# Tuning a minibinder against 14 kDa phosphohistidine phosphatase

The starting design is a helical minibinder of 64 residues that rests its second and third helices against the target, 14 kDa phosphohistidine phosphatase.

Target sequence: MCTQTRAAALMANIPEADIDPSGVFKYVLIRVHSREEGDDSEVDIVRGYGWAGYHADIYDKVSEELEKGGVLDCECLGGGRIKHDPEAKKIHVYGYSQGFGRANHAVATEKLKARFPGYEVTWANEGY

Starting binder sequence: QNHMTDEEIRALFERVKVVFKKYGSREARRFFKEFVRKLESSELKDKLYAGYRQFVREYVLPNQ

A model of the two together, with the target as the first chain:
Amino acid sequence: MCTQTRAAALMANIPEADIDPSGVFKYVLIRVHSREEGDDSEVDIVRGYGWAGYHADIYDKVSEELEKGGVLDCECLGGGRIKHDPEAKKIHVYGYSQGFGRANHAVATEKLKARFPGYEVTWANEGY
Amino acid sequence: QNHMTDEEIRALFERVKVVFKKYGSREARRFFKEFVRKLESSELKDKLYAGYRQFVREYVLPNQ
Repeated sequence: MCTQTRAAALMANIPEADIDPSGVFKYVLIRVHSREEGDDSEVDIVRGYGWAGYHADIYDKVSEELEKGGVLDCECLGGGRIKHDPEAKKIHVYGYSQGFGRANHAVATEKLKARFPGYEVTWANEGY
Repeated sequence: QNHMTDEEIRALFERVKVVFKKYGSREARRFFKEFVRKLESSELKDKLYAGYRQFVREYVLPNQ
């Protein structure tokens, strides 16, 4: 049987959650697809950063980097905001993106729980 | 480019529609993203992504 594709191997090394260490900032949920024939591999990832003035800033930078090799393709599944309080070990996921709509915050929350064991990670659809 | 008129935006989405009809939704999305990545205004980019979401909802999904 064939081994995993190059796209699948690359996806295995993409952190499923990467966010700033503290603060309130925009985030996006991104679905990463394989472009390779017959490969239905995909992974959803969370990215949130305080440097971003708009959700599109995050999506464009992250997707451009991932797509450089020509075997991955990205789709933004929506966005919101994250409040990351490392002193209290709390993360709150909420709001929406004007451009991309509201992400499924429950999906983002599960990825953040896995990344930040011992944290209280909560979500709400309200806010912006 | 830092701004687009409504007519320019409409023209962009007509081009996106042509790509969709000819090559499918993944190629249309890629074409649109490559156009947007060249723009300098983050506010314009965000507006165009909102327009693309509407285009998908109103045109792509009904025609797949």

Every structure and outcome here is a computer prediction of how the proteins meet, and none is measured.

On helix 2, the binder's R29, R30, K33 and R37 face an acidic patch that includes the target's E67 and D73. On helix 3, binder S42, E43 and D46 gather around target Y54, while binder K45 pairs with target D60. Binder Y49 lies between a target helix and the loop carrying G99 and F100, which binder A50 and R53 also touch. Each candidate mutates the best design so far and is compared with it.

## 1. What do R to W at position 29 and Y to R at position 49 do?

Together they are predicted to destabilize the complex severely, and both are dropped. Binder R29 ordinarily forms a salt bridge with target D73, and binder Y49 nestles among target A56, Y59, D60, G99 and F100. The mutant cannot be placed reliably, so its contacts are unknown and neither mutation can be singled out.

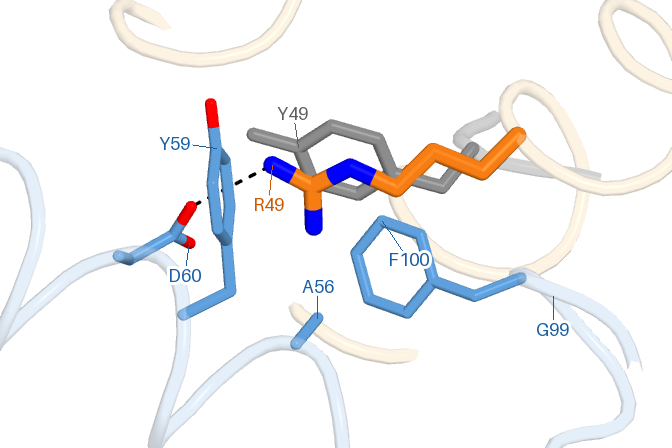
Y to R at position 49, with the old side chain gray, the new one orange, and target A56, Y59, D60, G99 and F100 blue. Each close-up shows one of several predicted models, with close polar atoms joined by dashes; only those that persist from model to model count as bonds in the text.

## 2. How does E to R at position 43 fare?

It is predicted to be tolerated, without benefit, so the starting design stays. Either side chain leans on target Y54, which suggests that charge matters little here. Binder R53 loses its hydrogen bond to the backbone of target F100 at no evident cost.

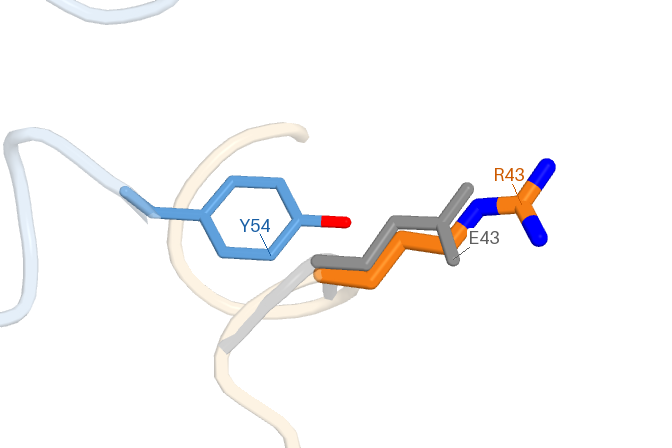
E to R at position 43, beside target Y54.

## 3. What about R to L at position 29 with E to F at position 43?

The predicted effect is neutral, and neither is kept. Leucine still touches target E75 but gives up arginine's bonds to target D73 and the C74 backbone, while phenylalanine takes over the contact with target Y54. The polar contacts of binder R29 appear dispensable, at least in this pairing.

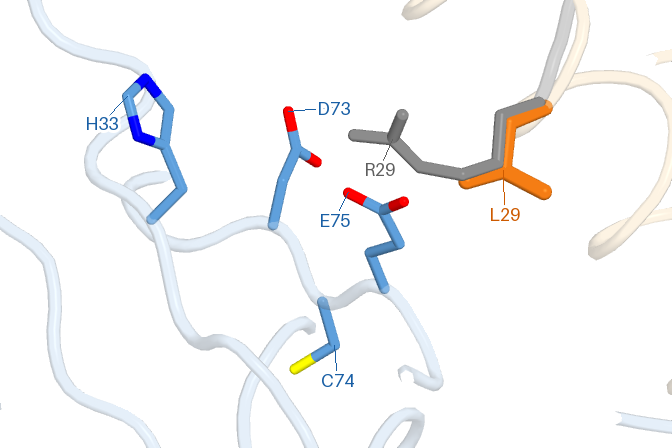
R to L at position 29, near target H33, D73, C74 and E75.

## 4. What follows from V to R at position 36?

This mutation is computed to be highly unfavorable and is discarded. Valine only grazes target D60, whereas arginine forms a salt bridge with it. However, binder Y49 loses its own hydrogen bond to that aspartate and its packing against target A56 and Y59. The new charge pair seems to displace something more valuable.

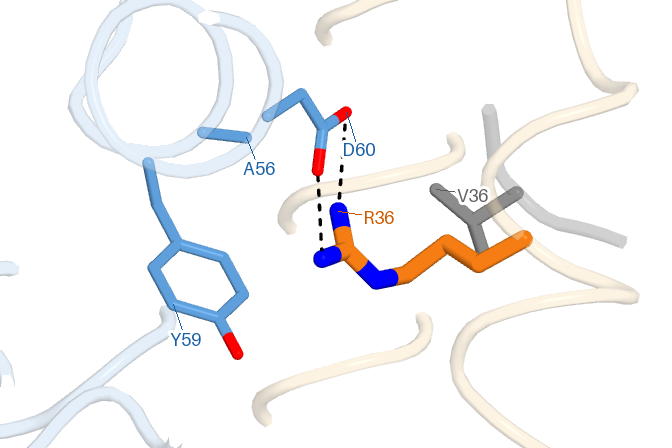
V to R at position 36, with target A56, Y59 and D60.

## 5. What is the effect of R to E at position 57?

It is expected neither to help nor to hurt, and is left behind. Neither residue has a lasting contact with the target. Binder R53 trades a hydrogen bond to the backbone of target F100 for one to that of Q98, apparently an even exchange.

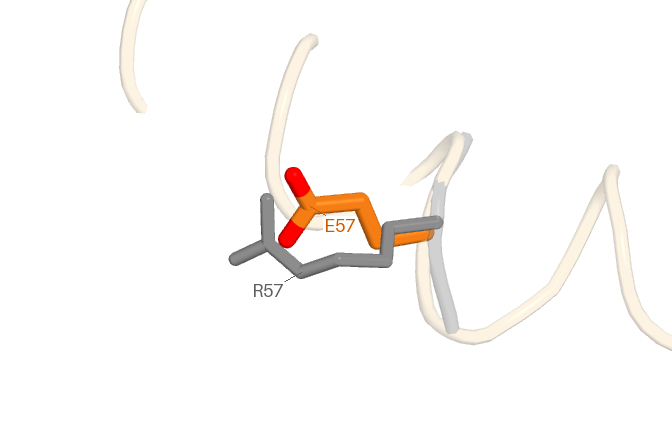
R to E at position 57, with no target residue close enough to draw.

## 6. How does E to Y at position 34 turn out?

The mutation is predicted to be advantageous, and this candidate becomes the best design so far. The glutamate has no steady partner on the target, and the tyrosine merely brushes target E67. Binder K33 also loses a hydrogen bond to target Y59, so the contacts do not explain the gain. Removing a negative charge near an acidic patch may contribute.

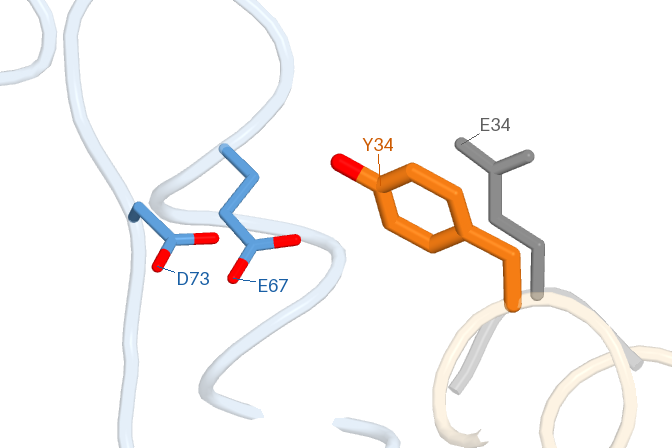
E to Y at position 34, near target E67 and D73.

## 7. What happens with D to E at position 46?

It is predicted to stabilize the complex and is carried forward alongside binder Y34. Aspartate simply rests against target Y54. Glutamate keeps that contact, reaches target G99, and forms hydrogen bonds with target S97 and the backbone of H55, A56 and G99. The charge is the same, so the likely explanation is reach: an extra methylene brings the carboxylate to a cluster of hydrogen bond donors.

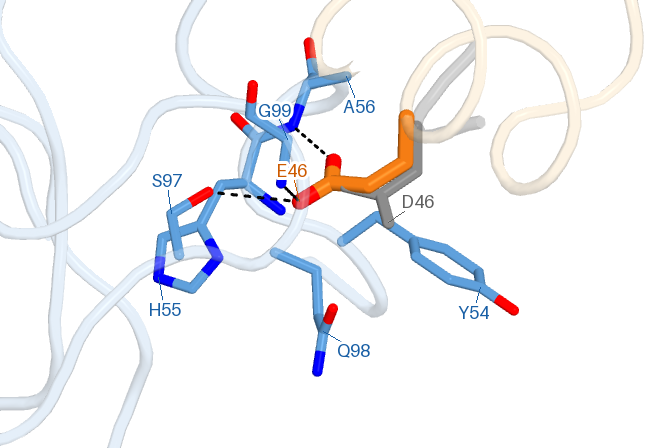
D to E at position 46, among target Y54, H55, A56, S97, Q98 and G99.

## 8. What comes of S to G at position 42 and E to D at position 58?

The pair is computed to make little difference and is not adopted. Glycine lacks the hydroxyl that bonds to target D57, but binder K45 gains contact with target A56, one of several shifts that may compensate. Position 58 makes no steady target contact in either form.

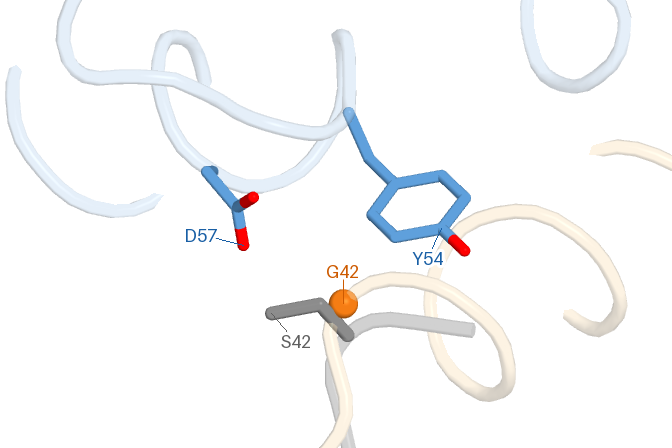
S to G at position 42, beside target Y54 and D57.

## 9. How does E to R at position 43 behave with binder Y34 and E46 in place?

The predicted effect is again negligible, so the glutamate stays. Arginine lies against target Y54 just as glutamate does, and the surrounding contacts are undisturbed.

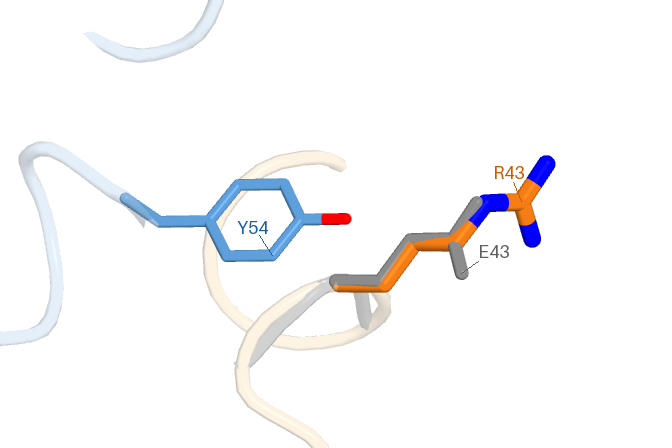
E to R at position 43, next to target Y54.

## 10. What do E to H at position 46 and R to K at position 53 bring?

They are expected to hurt badly, and neither is retained. Histidine touches target Y54 and Q98 but makes none of glutamate's hydrogen bonds, and binder Y49 and A50 lose their packing against target G99. Lysine preserves arginine's contacts with target F100 and G101. That points toward position 46, although the mutations are not tested separately.

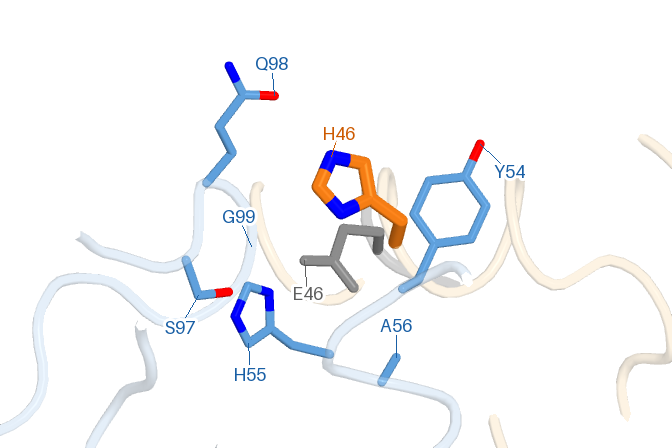
E to H at position 46, with target Y54, H55, A56, S97, Q98 and G99.

## 11. What about S to G at position 42 with A to K at position 50?

This combination is predicted to be tolerated, leaving the best design so far unchanged. Glycine again gives up the bond to target D57. Lysine, like alanine, sits against target G99 and bonds to it backbone to backbone, an interaction that needs no particular side chain.

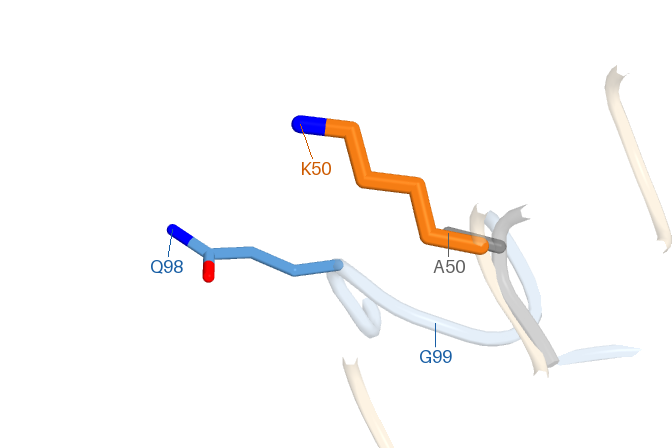
A to K at position 50, near target Q98 and G99.

## 12. How do R to D at position 30 and R to N at position 53 fare?

Their predicted effect is strongly negative, and both are rejected. Aspartate turns a likely repulsion from target R35 into a salt bridge, but now sits near the like charge of target D73. The shorter asparagine loses arginine's packing against target F100 and G101, and binder A50 loses its backbone bond to target G99. Either the new repulsion or the looser hold on the loop could be responsible.

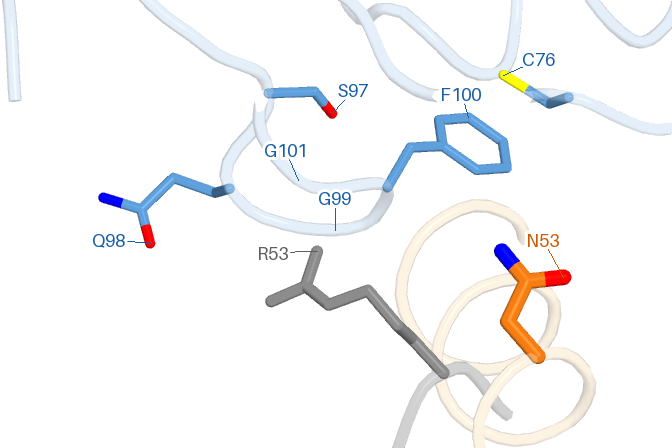
R to N at position 53, with target C76 and the loop from S97 to G101.

## 13. What results from R to L at position 29 and E to I at position 46?

The pair is predicted to be very damaging and is set aside. Isoleucine touches target Y54 and Q98, but its hydrocarbon side chain cannot replace glutamate's hydrogen bonds. Leucine forfeits salt bridges to target D73 and E75. Since that leucine is tolerated in candidate 3, position 46 is the likelier cause, though the backgrounds differ.

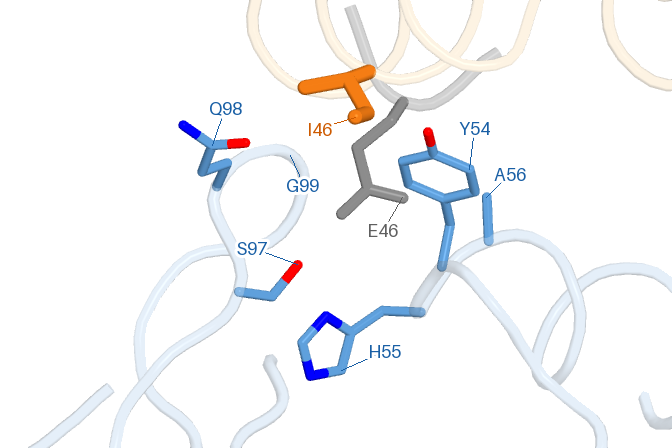
E to I at position 46, among target Y54, H55, A56, S97, Q98 and G99.

## 14. What does S to G at position 42 do alone?

It is computed to be about neutral, and serine remains. The bond to target D57 disappears and contact with target Y54 fades, while binder K45 and E46 pick up contacts with target A56, H55 and Q98. These neighbors may make up for the missing side chain.

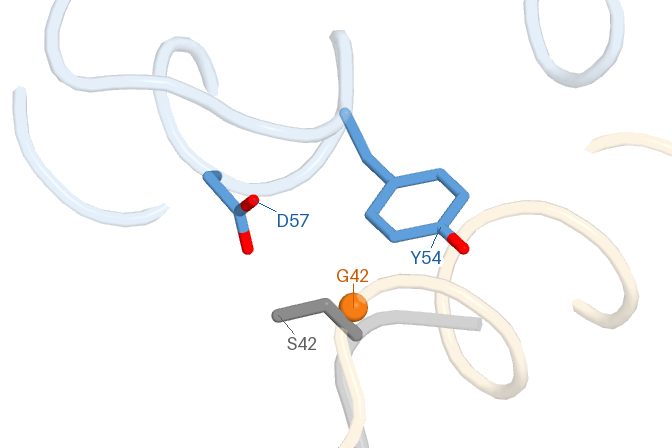
S to G at position 42, with target Y54 and D57.

## 15. What happens with R to Y at position 29 and K to Y at position 33?

These mutations are predicted to destabilize the complex greatly and go no further. They remove positive charges that pair with target E67, D73 and E75, and bulky neutral rings plausibly suit that acidic patch poorly. No dependable arrangement of the complex emerges, so this remains an inference.

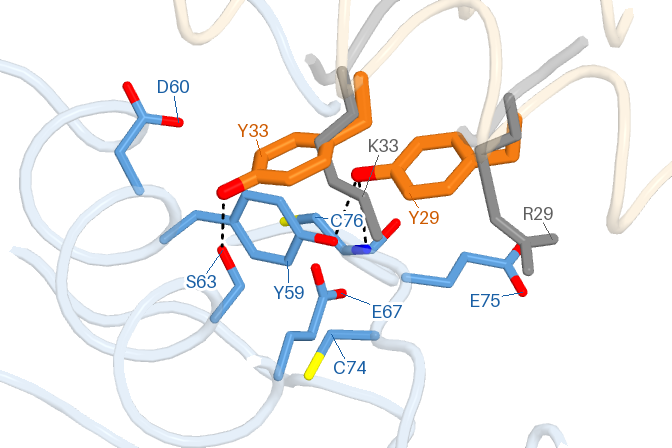
R to Y at position 29 and K to Y at position 33, with target Y59, D60, S63, E67, C74, E75 and C76.

## 16. How do Y to F at position 49 and R to E at position 53 turn out?

The candidate is computed to be very unfavorable and is dropped. Phenylalanine stays against target A56, Y59 and F100, but has no hydroxyl to offer target D60. Glutamate at 53 lets go of target F100 and G101, and binder E46 loses its bond to the backbone of target H55. Both mutations remove contacts, and their shares of the harm cannot be separated.

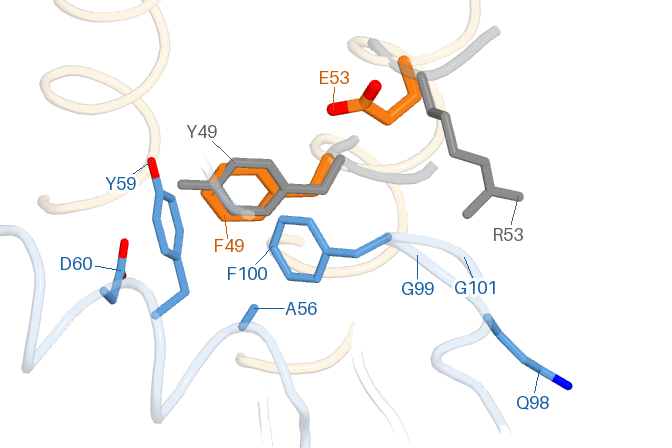
Y to F at position 49 and R to E at position 53, with target A56, Y59, D60 and Q98 through G101.

## 17. What comes of V to A at position 16 and E to D at position 58?

The predicted effect is positive, and both join the best design so far. Neither position is in steady contact with the target, before or after. Binder R29 swaps a salt bridge with target E75 for a bond to the backbone of target C74, but candidate 8 shows the same swap without benefit. The contacts leave this gain unexplained.

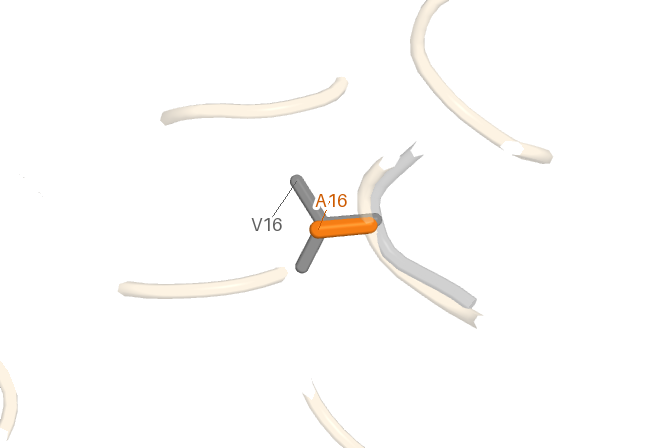
V to A at position 16, with no target residue near enough to show.

## 18. How does E to R at position 43 fare in this background?

Once more it is predicted to be tolerated, with no advantage, and it is not kept. Contact with target Y54 persists, and binder R29 regains its salt bridge with target E75 to no apparent effect.

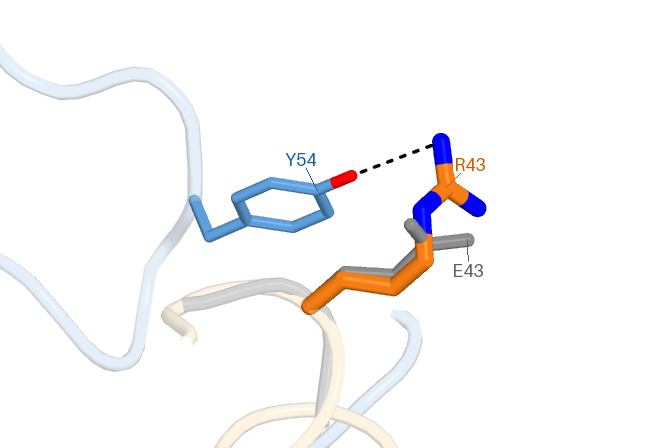
E to R at position 43, alongside target Y54.

## 19. What is the effect of K to L at position 33?

It is expected to hurt a great deal, so lysine stays. Leucine still meets target Y59, but cannot form the salt bridges to target E67 and D73 or the hydrogen bond to the C74 backbone. Binder R29 and E46 lose polar contacts too. As a lone mutation, it suggests that lysine's charged tip helps seat the wider interface.

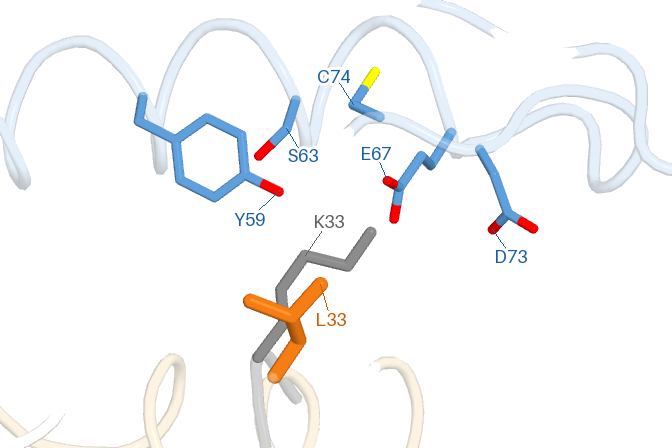
K to L at position 33, with target Y59, S63, E67, D73 and C74.

## Which design comes out best?

Candidate 17 does, and it is predicted to form a much more stable complex than the starting design. It carries V to A at position 16, E to Y at position 34, D to E at position 46 and E to D at position 58.

Final binder sequence: QNHMTDEEIRALFERAKVVFKKYGSREARRFFKYFVRKLESSELKEKLYAGYRQFVRDYVLPNQ

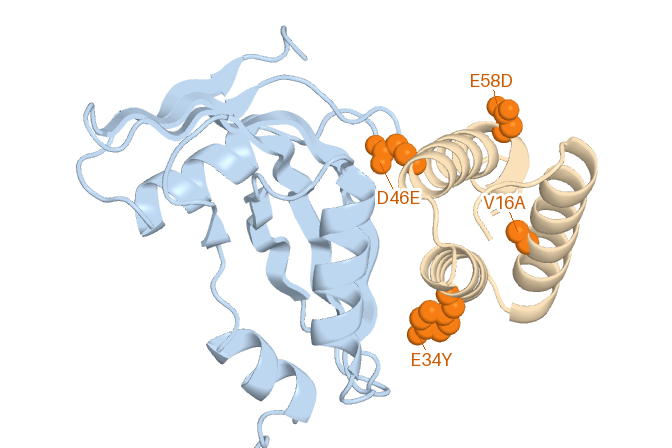
The whole final complex, with the target pale blue, the binder pale orange and the side chains that differ from the start as orange spheres.

## What does this target want from a binder?

On helix 2, the predictions favor positive charge facing target E67 and D73, most clearly lysine at position 33, with tyrosine preferred over glutamate at 34. On helix 3, they favor glutamate at 46, long enough to bond with target S97 and the nearby backbone. They also support keeping tyrosine at 49, for its ring packing and its bond to target D60, and arginine at 53, against target F100 and G101, although these positions change only in paired mutations.

Binder positions 42, 43, 50 and 57 accept the substitutions tried. Alanine at 16 and aspartate at 58 are favored as a pair, for no clear reason.

The predictions argue against uncharged replacements at 33, side chains at 46 that cannot make glutamate's hydrogen bonds, and arginine at 36. A new salt bridge appears to be a poor trade when it disturbs the way binder Y49 and its neighbors sit on the target.